# Minibinder mutations against a polymerase beta nucleotidyltransferase domain

The chemical problem at this site is to cover a long, mostly helical surface where aliphatic and aromatic side chains lie among charged ones. A binder has to bury the greasy parts while leaving the polar groups with either water or a partner. The target is a bacterial polymerase beta nucleotidyltransferase domain-containing protein. All structures and effects on binding described here are computed, not measured.

Target sequence: MERADLQKFIDDYCAGRSEIVACCLFGSYAAGKQRKGSDVDVAFLLDASVPRSHYFDQRLLYHNDLARLLRLDIHPVIMNDAGEVLLEQILGKGVTIFNRDPQQLSRFRAIRLAMIAEFAPYRNRMEEVLFRKYKEDPVHG

Starting binder, 64 residues: SGEEQFEEFLELYERAKKMGMVEELKKLMREIIEELGEEKKYARLFLEALLEYVEIDEEEEAAQ

Predicted complex (target, then binder):
Amino acid sequence: MERADLQKFIDDYCAGRSEIVACCLFGSYAAGKQRKGSDVDVAFLLDASVPRSHYFDQRLLYHNDLARLLRLDIHPVIMNDAGEVLLEQILGKGVTIFNRDPQQLSRFRAIRLAMIAEFAPYRNRMEEVLFRKYKEDPVHG
Amino acid sequence: SGEEQFEEFLELYERAKKMGMVEELKKLMREIIEELGEEKKYARLFLEALLEYVEIDEEEEAAQ
Repeated sequence: MERADLQKFIDDYCAGRSEIVACCLFGSYAAGKQRKGSDVDVAFLLDASVPRSHYFDQRLLYHNDLARLLRLDIHPVIMNDAGEVLLEQILGKGVTIFNRDPQQLSRFRAIRLAMIAEFAPYRNRMEEVLFRKYKEDPVHG
Repeated sequence: SGEEQFEEFLELYERAKKMGMVEELKKLMREIIEELGEEKKYARLFLEALLEYVEIDEEEEAAQ
């Protein structure tokens, strides 16, 4: 199955499920390095209203549904509780294939990437360049 | 935490909005992103996510 056809099927599936905010393809299929028998690695960002206690059941549901639909080995991941090593693969090398709420996804990406990349040096530079001519008054204290 | 760092960015962005400096903020962010090489790809991805957040937020405000 071509990656474009795969993406279309997954996109349609996600569009039909309102709890799915975004979906990313990662691993060998995202890199175009898949071989016969490769798992399809697919990550789901779920809406904040979905309780964490439901993530396991949702992952099983997506596995069963997509395996049946695609007739491929499917490896679904819930992004909301993924560990940092896995998130580096998803956010660093993955391809977004469905995005219901661009602002929620961009917020999630920023928050999780901040844990890897450290904001402070860039914040300091932005504050210096943008606000340097509006120096703060001395602190009373 | 990443949430605290995102909140720090939102405070900076709100300050830029009040001062009419959002275009200057976006230009600076693009310059920093261009400076970052492959060895700093996660920093680049992080800043790109922040820039995208700002651009989406502006589009939503303009549509109101």

The binder meets the target with three helices. Its first helix runs from target R107 and I111, past the loop residue F119, to F131 and Y134. Its second covers the target helix from Y122 to L130, and its third reaches from target E88 and Y122 toward P102 and Q103. Each variant adds one mutation to the current lead, the best design up to that point, and is compared with it.

## L47M

Binder L47, in the third helix, packs against target Y122. Assuming the binder acquires L47M, the complex is predicted to be about as stable as before, and the starting design remains the lead.

Methionine keeps Y122 and also reaches target M126. Nearby, binder L28 picks up target R125, while binder I32 loses M126. The flexible nonpolar chain appears to redistribute the packing without adding much overall.

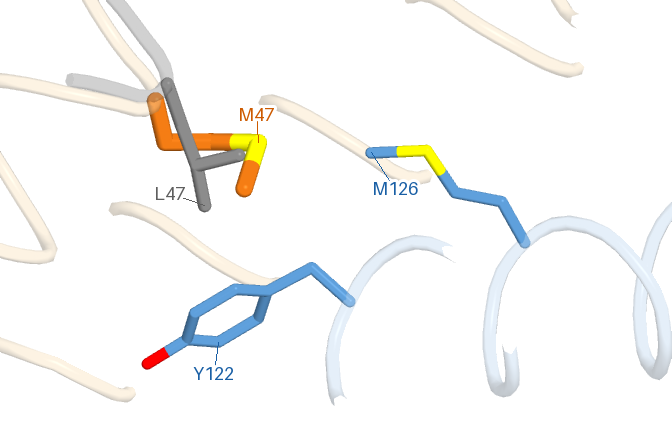
Binder L47M with target Y122 and M126, showing the old side chain in gray, the new one in orange and the target residues in blue. Here and below, any dashes link polar atoms that lie close in one sampled model; a bond that most other predictions lack is treated as absent in the text.

## Y53H

Binder Y53, late in the third helix, lies against target Q103 and R107. As long as Y53H is included, the binder is expected to underperform the current lead by a wide margin.

The variant has no reliable modelled placement on the target, so its contacts cannot be read. Tyrosine offers a broad face to the long side chains of glutamine and arginine, and the smaller, more polar histidine ring may cover them poorly.

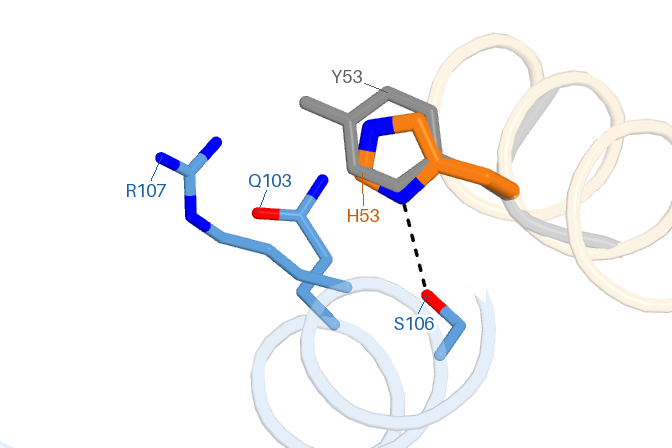
Binder Y53H with target Q103, S106 and R107.

## F9L

Binder F9, in the first helix, packs against target F119. For F9L, the prediction is a large regression from the current lead.

Here too, the binding geometry is uncertain. Leucine is still hydrophobic, but it is shorter and lacks a flat ring. The result suggests that contact with target F119 depends on aromatic shape or reach, although the binder's own core could also suffer.

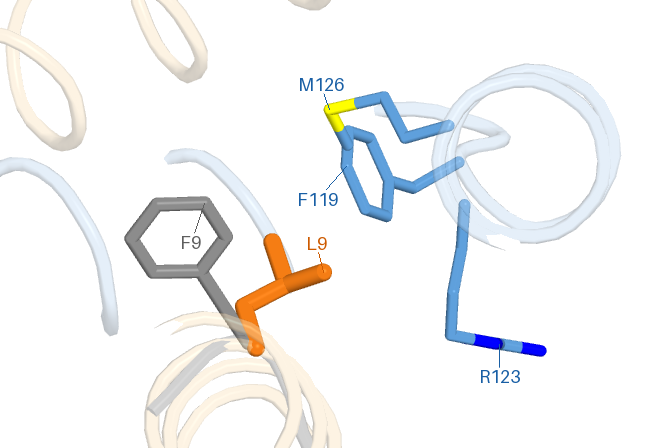
Binder F9L with target F119, R123 and M126.

## L36K

Binder L36 sits in the loop after the second helix and touches target Y122. In the L36K variant, predicted recognition of the target is poorer than in the current lead.

Lysine still packs against Y122 and adds a hydrogen bond to it. That bond probably fails to repay the cost of taking a charged group partly out of water and giving up leucine's compact nonpolar surface.

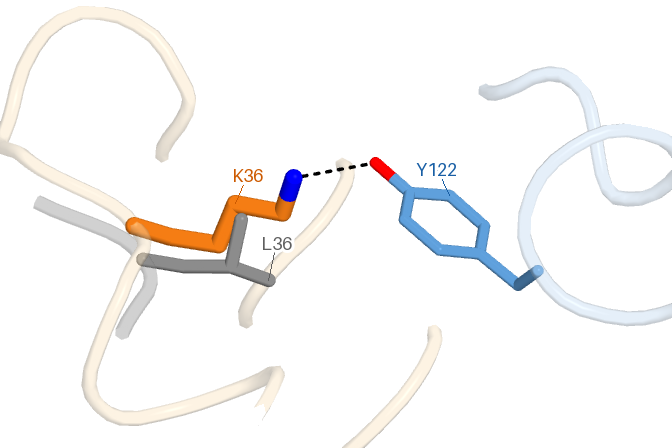
Binder L36K beside target Y122.

## Q5M

Binder Q5, early in the first helix, packs against target A114 and F119 and hydrogen-bonds to the backbone of both. If the binder takes on Q5M, the modelled complex is far less stable.

No dependable bound arrangement emerges. Methionine is close to glutamine in size but cannot donate a side-chain hydrogen bond. It would likely cover the backbone groups at the end of the target helix while leaving them without a partner.

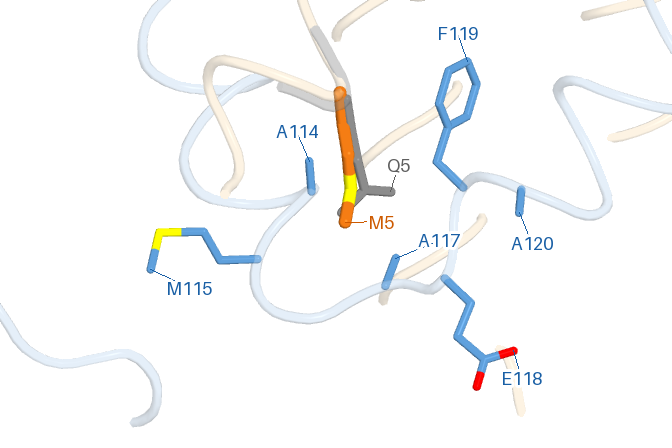
Binder Q5M with target A114, M115, A117, E118, F119 and A120.

## I32W

Binder I32, in the second helix, rests on target Y122, R125 and M126. With I32W included, the binder is predicted to underperform the current lead.

Tryptophan touches the same residues, and binder F9 gains target M126. However, the salt bridge from binder E35 to target R125 disappears, as does the packing of binder L36 on target Y122 and binder L50 on target F119. The bulky indole seems to push its neighbors away from the surface.

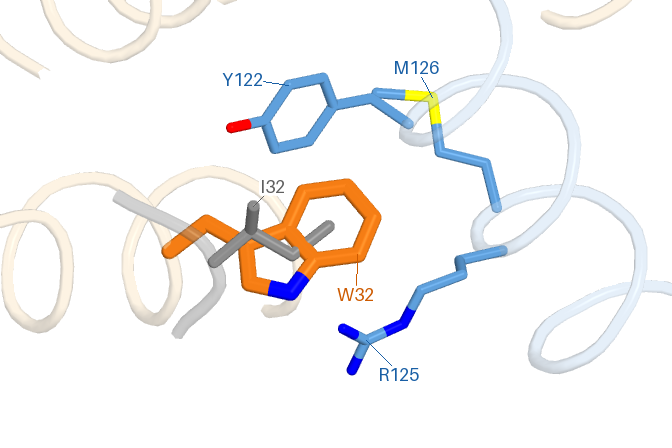
Binder I32W with target Y122, R125 and M126.

## I56A

Binder I56, near the end of the third helix, contacts target P102 and Q103. The computed result for I56A is an improvement on the current lead, and the mutation is carried forward.

Alanine keeps both contacts, so the contacts alone do not explain the gain. A methyl group may fit this spot more comfortably, and alanine also favors a helix more than the beta-branched isoleucine does.

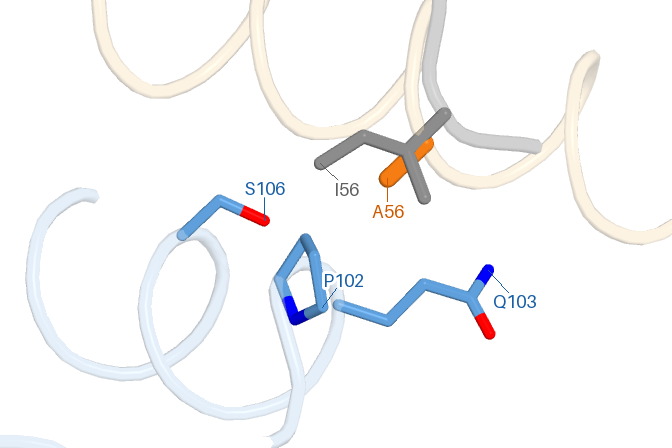
Binder I56A with target P102, Q103 and S106.

## Q5Y

In the lead, which now carries I56A, binder Q5 still packs on target A114 and F119 and bonds to their backbone. In the Q5Y variant, modelled recognition of the target is far poorer than in the current lead.

The prediction does not settle on a trustworthy complex. Tyrosine can donate a hydrogen bond, but its hydroxyl sits at the far end of a rigid ring. It probably cannot aim at the target backbone without crowding the site.

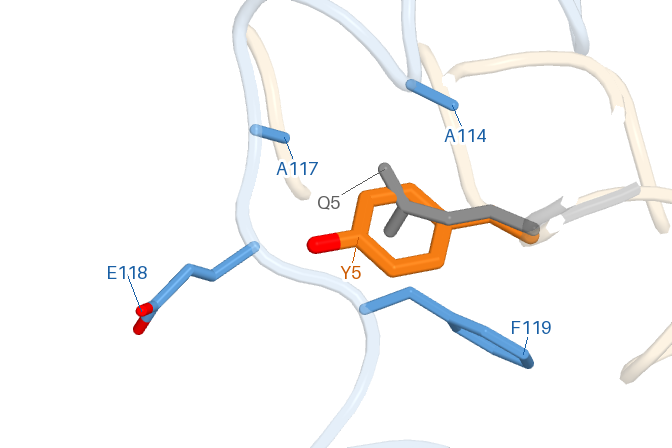
Binder Q5Y with target A114, A117, E118 and F119.

## Q5K

This mutation replaces the same binder glutamine, with its packing and backbone bonds at target A114 and F119. Assuming the binder acquires Q5K, the complex is expected to be more stable. The variant becomes the lead, with Q5K joining I56A.

Lysine retains the packing and bonds to the backbone of target A114 and A117. Elsewhere, binder K40 gains a salt bridge to target E118, and binder E8 loses contact with target F119. An ammonium group suits the free carbonyls and partial negative charge at a helix's C-terminal end. Taken with the methionine and tyrosine results, this suggests that position 5 needs a hydrogen-bond donor on a slim, flexible chain.

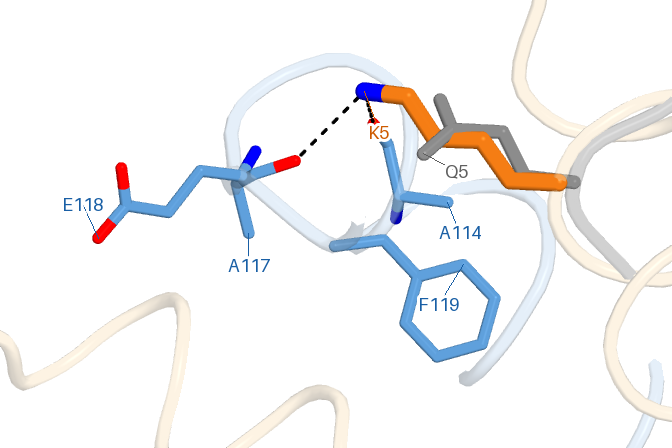
Binder Q5K with target A114, A117, E118 and F119.

## M19E

Binder M19, at the end of the first helix, packs against target F131 and Y134. As long as it carries M19E, the binder is predicted to fall short of the current lead.

Glutamate keeps F131 but loses Y134. Methionine's polarizable, nonpolar chain suits aromatic rings, whereas a carboxylate prefers water and likely covers this patch less well.

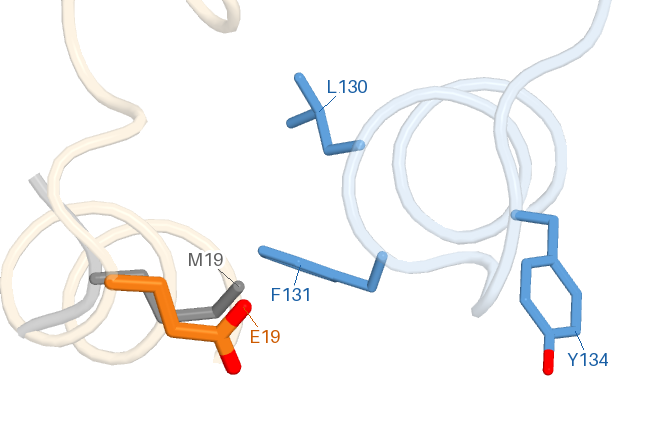
Binder M19E with target L130, F131 and Y134.

## K41Y

Binder K41, at the start of the third helix, packs on target G92 and hydrogen-bonds to its backbone. For K41Y, the prediction is essentially no change from the current lead, which keeps its lysine.

Tyrosine reproduces both interactions. This spot appears to have room for quite different side chains, and the positive charge does not seem essential.

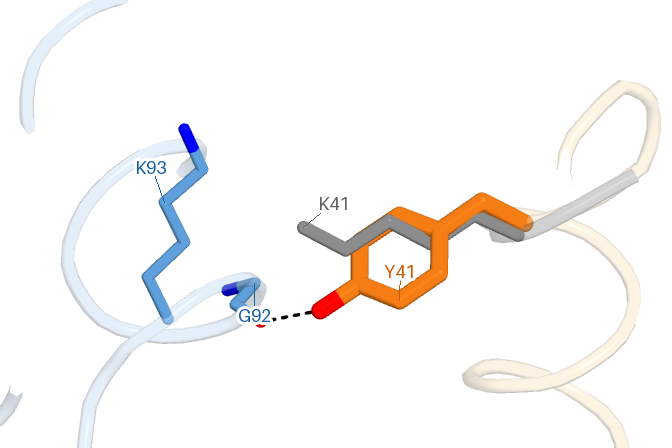
Binder K41Y with target G92 and K93.

## E52L

Binder E52, in the third helix, forms a salt bridge with target R109. In the E52L variant, computed recognition of the target roughly equals that of the current lead, and the mutation is not kept.

Leucine gives up the bridge and only grazes target S106. The ion pair probably contributes little on balance, as is common where water competes for both charges.

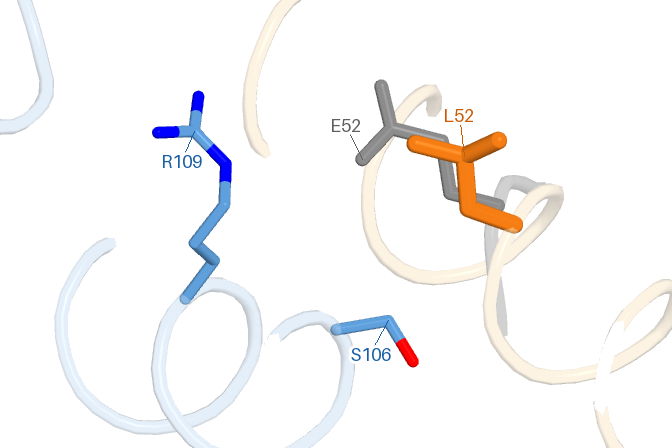
Binder E52L with target S106 and R109.

## L47V

Binder L47 is still in place against target Y122. Should the binder acquire L47V, the complex is predicted to be much less stable.

Valine makes no lasting contact with the target. Binder F9, M29 and I32 gain packing on target M126, but binder L12 leaves target F131. The salt bridge from binder K40 to target E118 and the hydrogen bond from binder Y42 to target E88 also go. Since methionine is tolerated here, the position seems to need enough length to reach Y122. A short, beta-branched side chain may let the surrounding helices shift.

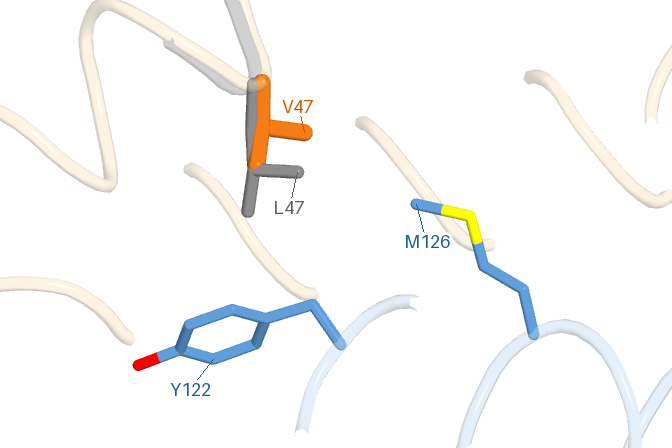
Binder L47V with target Y122 and M126.

## A43D

Binder A43, early in the third helix, packs against target Y122. With A43D included, the binder is expected to outbind the current lead. The mutation is carried forward alongside Q5K and I56A.

Aspartate packs on target E118 and Y122, and hydrogen-bonds to Y122 and to the backbone of E118. Binder E8 regains target F119, while binder L50 loses target A110. An acid beside a glutamate might look unfavorable, but the short carboxylate is probably placed to accept bonds from a backbone NH and the tyrosine hydroxyl. That would compensate for its partial burial.

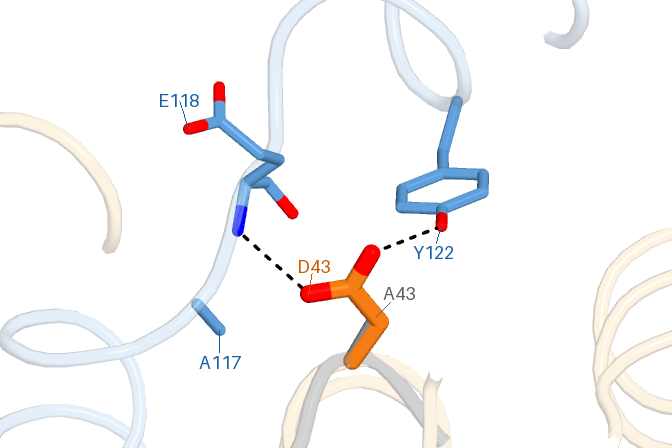
Binder A43D with target A117, E118 and Y122.

## R15Y

Binder R15, in the first helix, lies against target F131. The modelled result for R15Y is no real change from the current lead, so arginine stays.

Tyrosine touches target L130 as well as F131. Binder F9 gains target M126, and binder L12 gains target E127 and L130. In exchange, binder M19 loses target F131 and binder L25 loses target L130. These gains and losses appear to cancel.

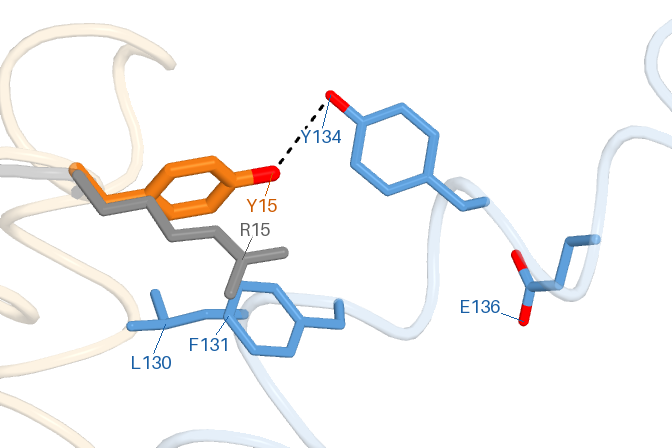
Binder R15Y with target L130, F131, Y134 and E136.

## A56V

Binder A56, introduced earlier, contacts target P102 and Q103. In the A56V variant, predicted recognition of the target is poorer than in the current lead.

Valine keeps both contacts, while binder Y53 gains target S106 and binder E60 gains target Q103. However, binder D57 loses its hydrogen bond to target Q103, and binder K41 loses both its bond and its packing at target G92. Changes at both ends suggest that the third helix shifts. Alanine outperforms both valine and isoleucine here, consistent with a preference for a small, helix-favoring residue.

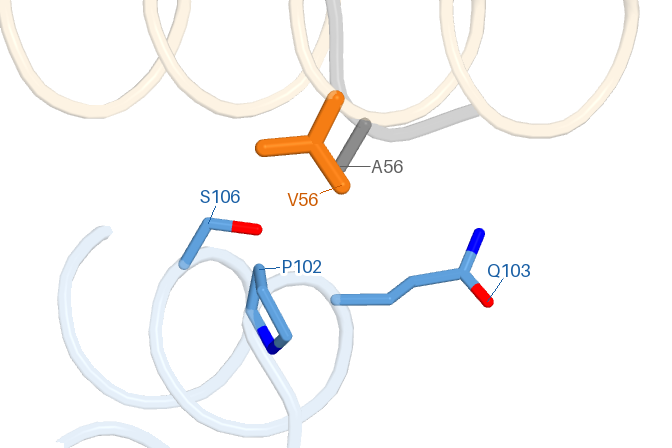
Binder A56V with target P102, Q103 and S106.

## K40E

Binder K40 sits in the loop before the third helix and, in the current lead, only brushes target Y122. Assuming the binder acquires K40E, the computed complex is about as stable as before, and the lead is unchanged.

Glutamate has no persistent target contact. Binder M21 gains target Y134, and binder I32 gains target M126. Tolerance of a charge reversal suggests that position 40 matters little in this lead, despite its earlier salt bridge to target E118.

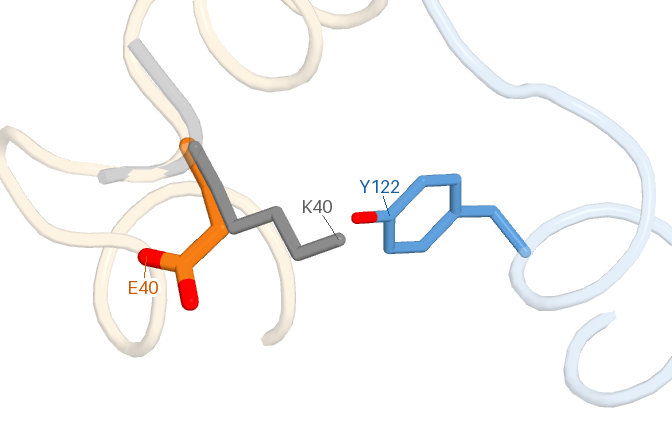
Binder K40E near target Y122.

## The resulting design

The best design overall carries Q5K, A43D and I56A. It is predicted to bind far better than the starting design, and its interface is modelled with confidence.

Final sequence: SGEEKFEEFLELYERAKKMGMVEELKKLMREIIEELGEEKKYDRLFLEALLEYVEADEEEEAAQ

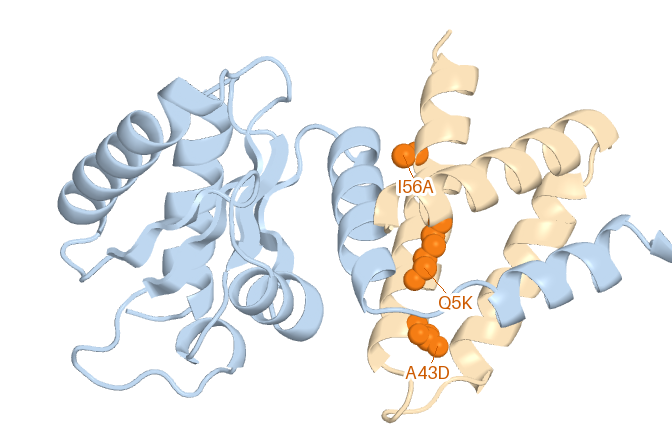
The whole final complex, with the target in pale blue, the binder in pale orange and the side chains that differ from the start as orange spheres.

## What this target wants from a binder

The predictions favor nonpolar packing anchored by well-placed polar groups around the target's A117–F119 loop. Binder position 5 does best with lysine, donating to the backbone of target A114 and A117. Position 43 benefits from aspartate, bonding to target Y122 and the E118 backbone.

Among the packing positions, the predictions favor keeping binder F9 against target F119, and binder Y53 against target Q103 and R107. Around target Y122, they favor isoleucine at binder position 32, leucine at 36, and leucine or methionine at 47. Binder position 19 prefers methionine to an acid beside target F131, and position 56 prefers alanine beside target P102 and Q103. Binder F6 and F46 also pack broadly around target A110, but their contribution is untested.

The changes to avoid, by these predictions, are smaller side chains at binder 9, 47 or 53, extra bulk at 32 or 56, charges at 19 or 36, and methionine or tyrosine at 5. Binder positions 15, 40, 41 and 52 each tolerate the one substitution tried, with no clear predicted gain.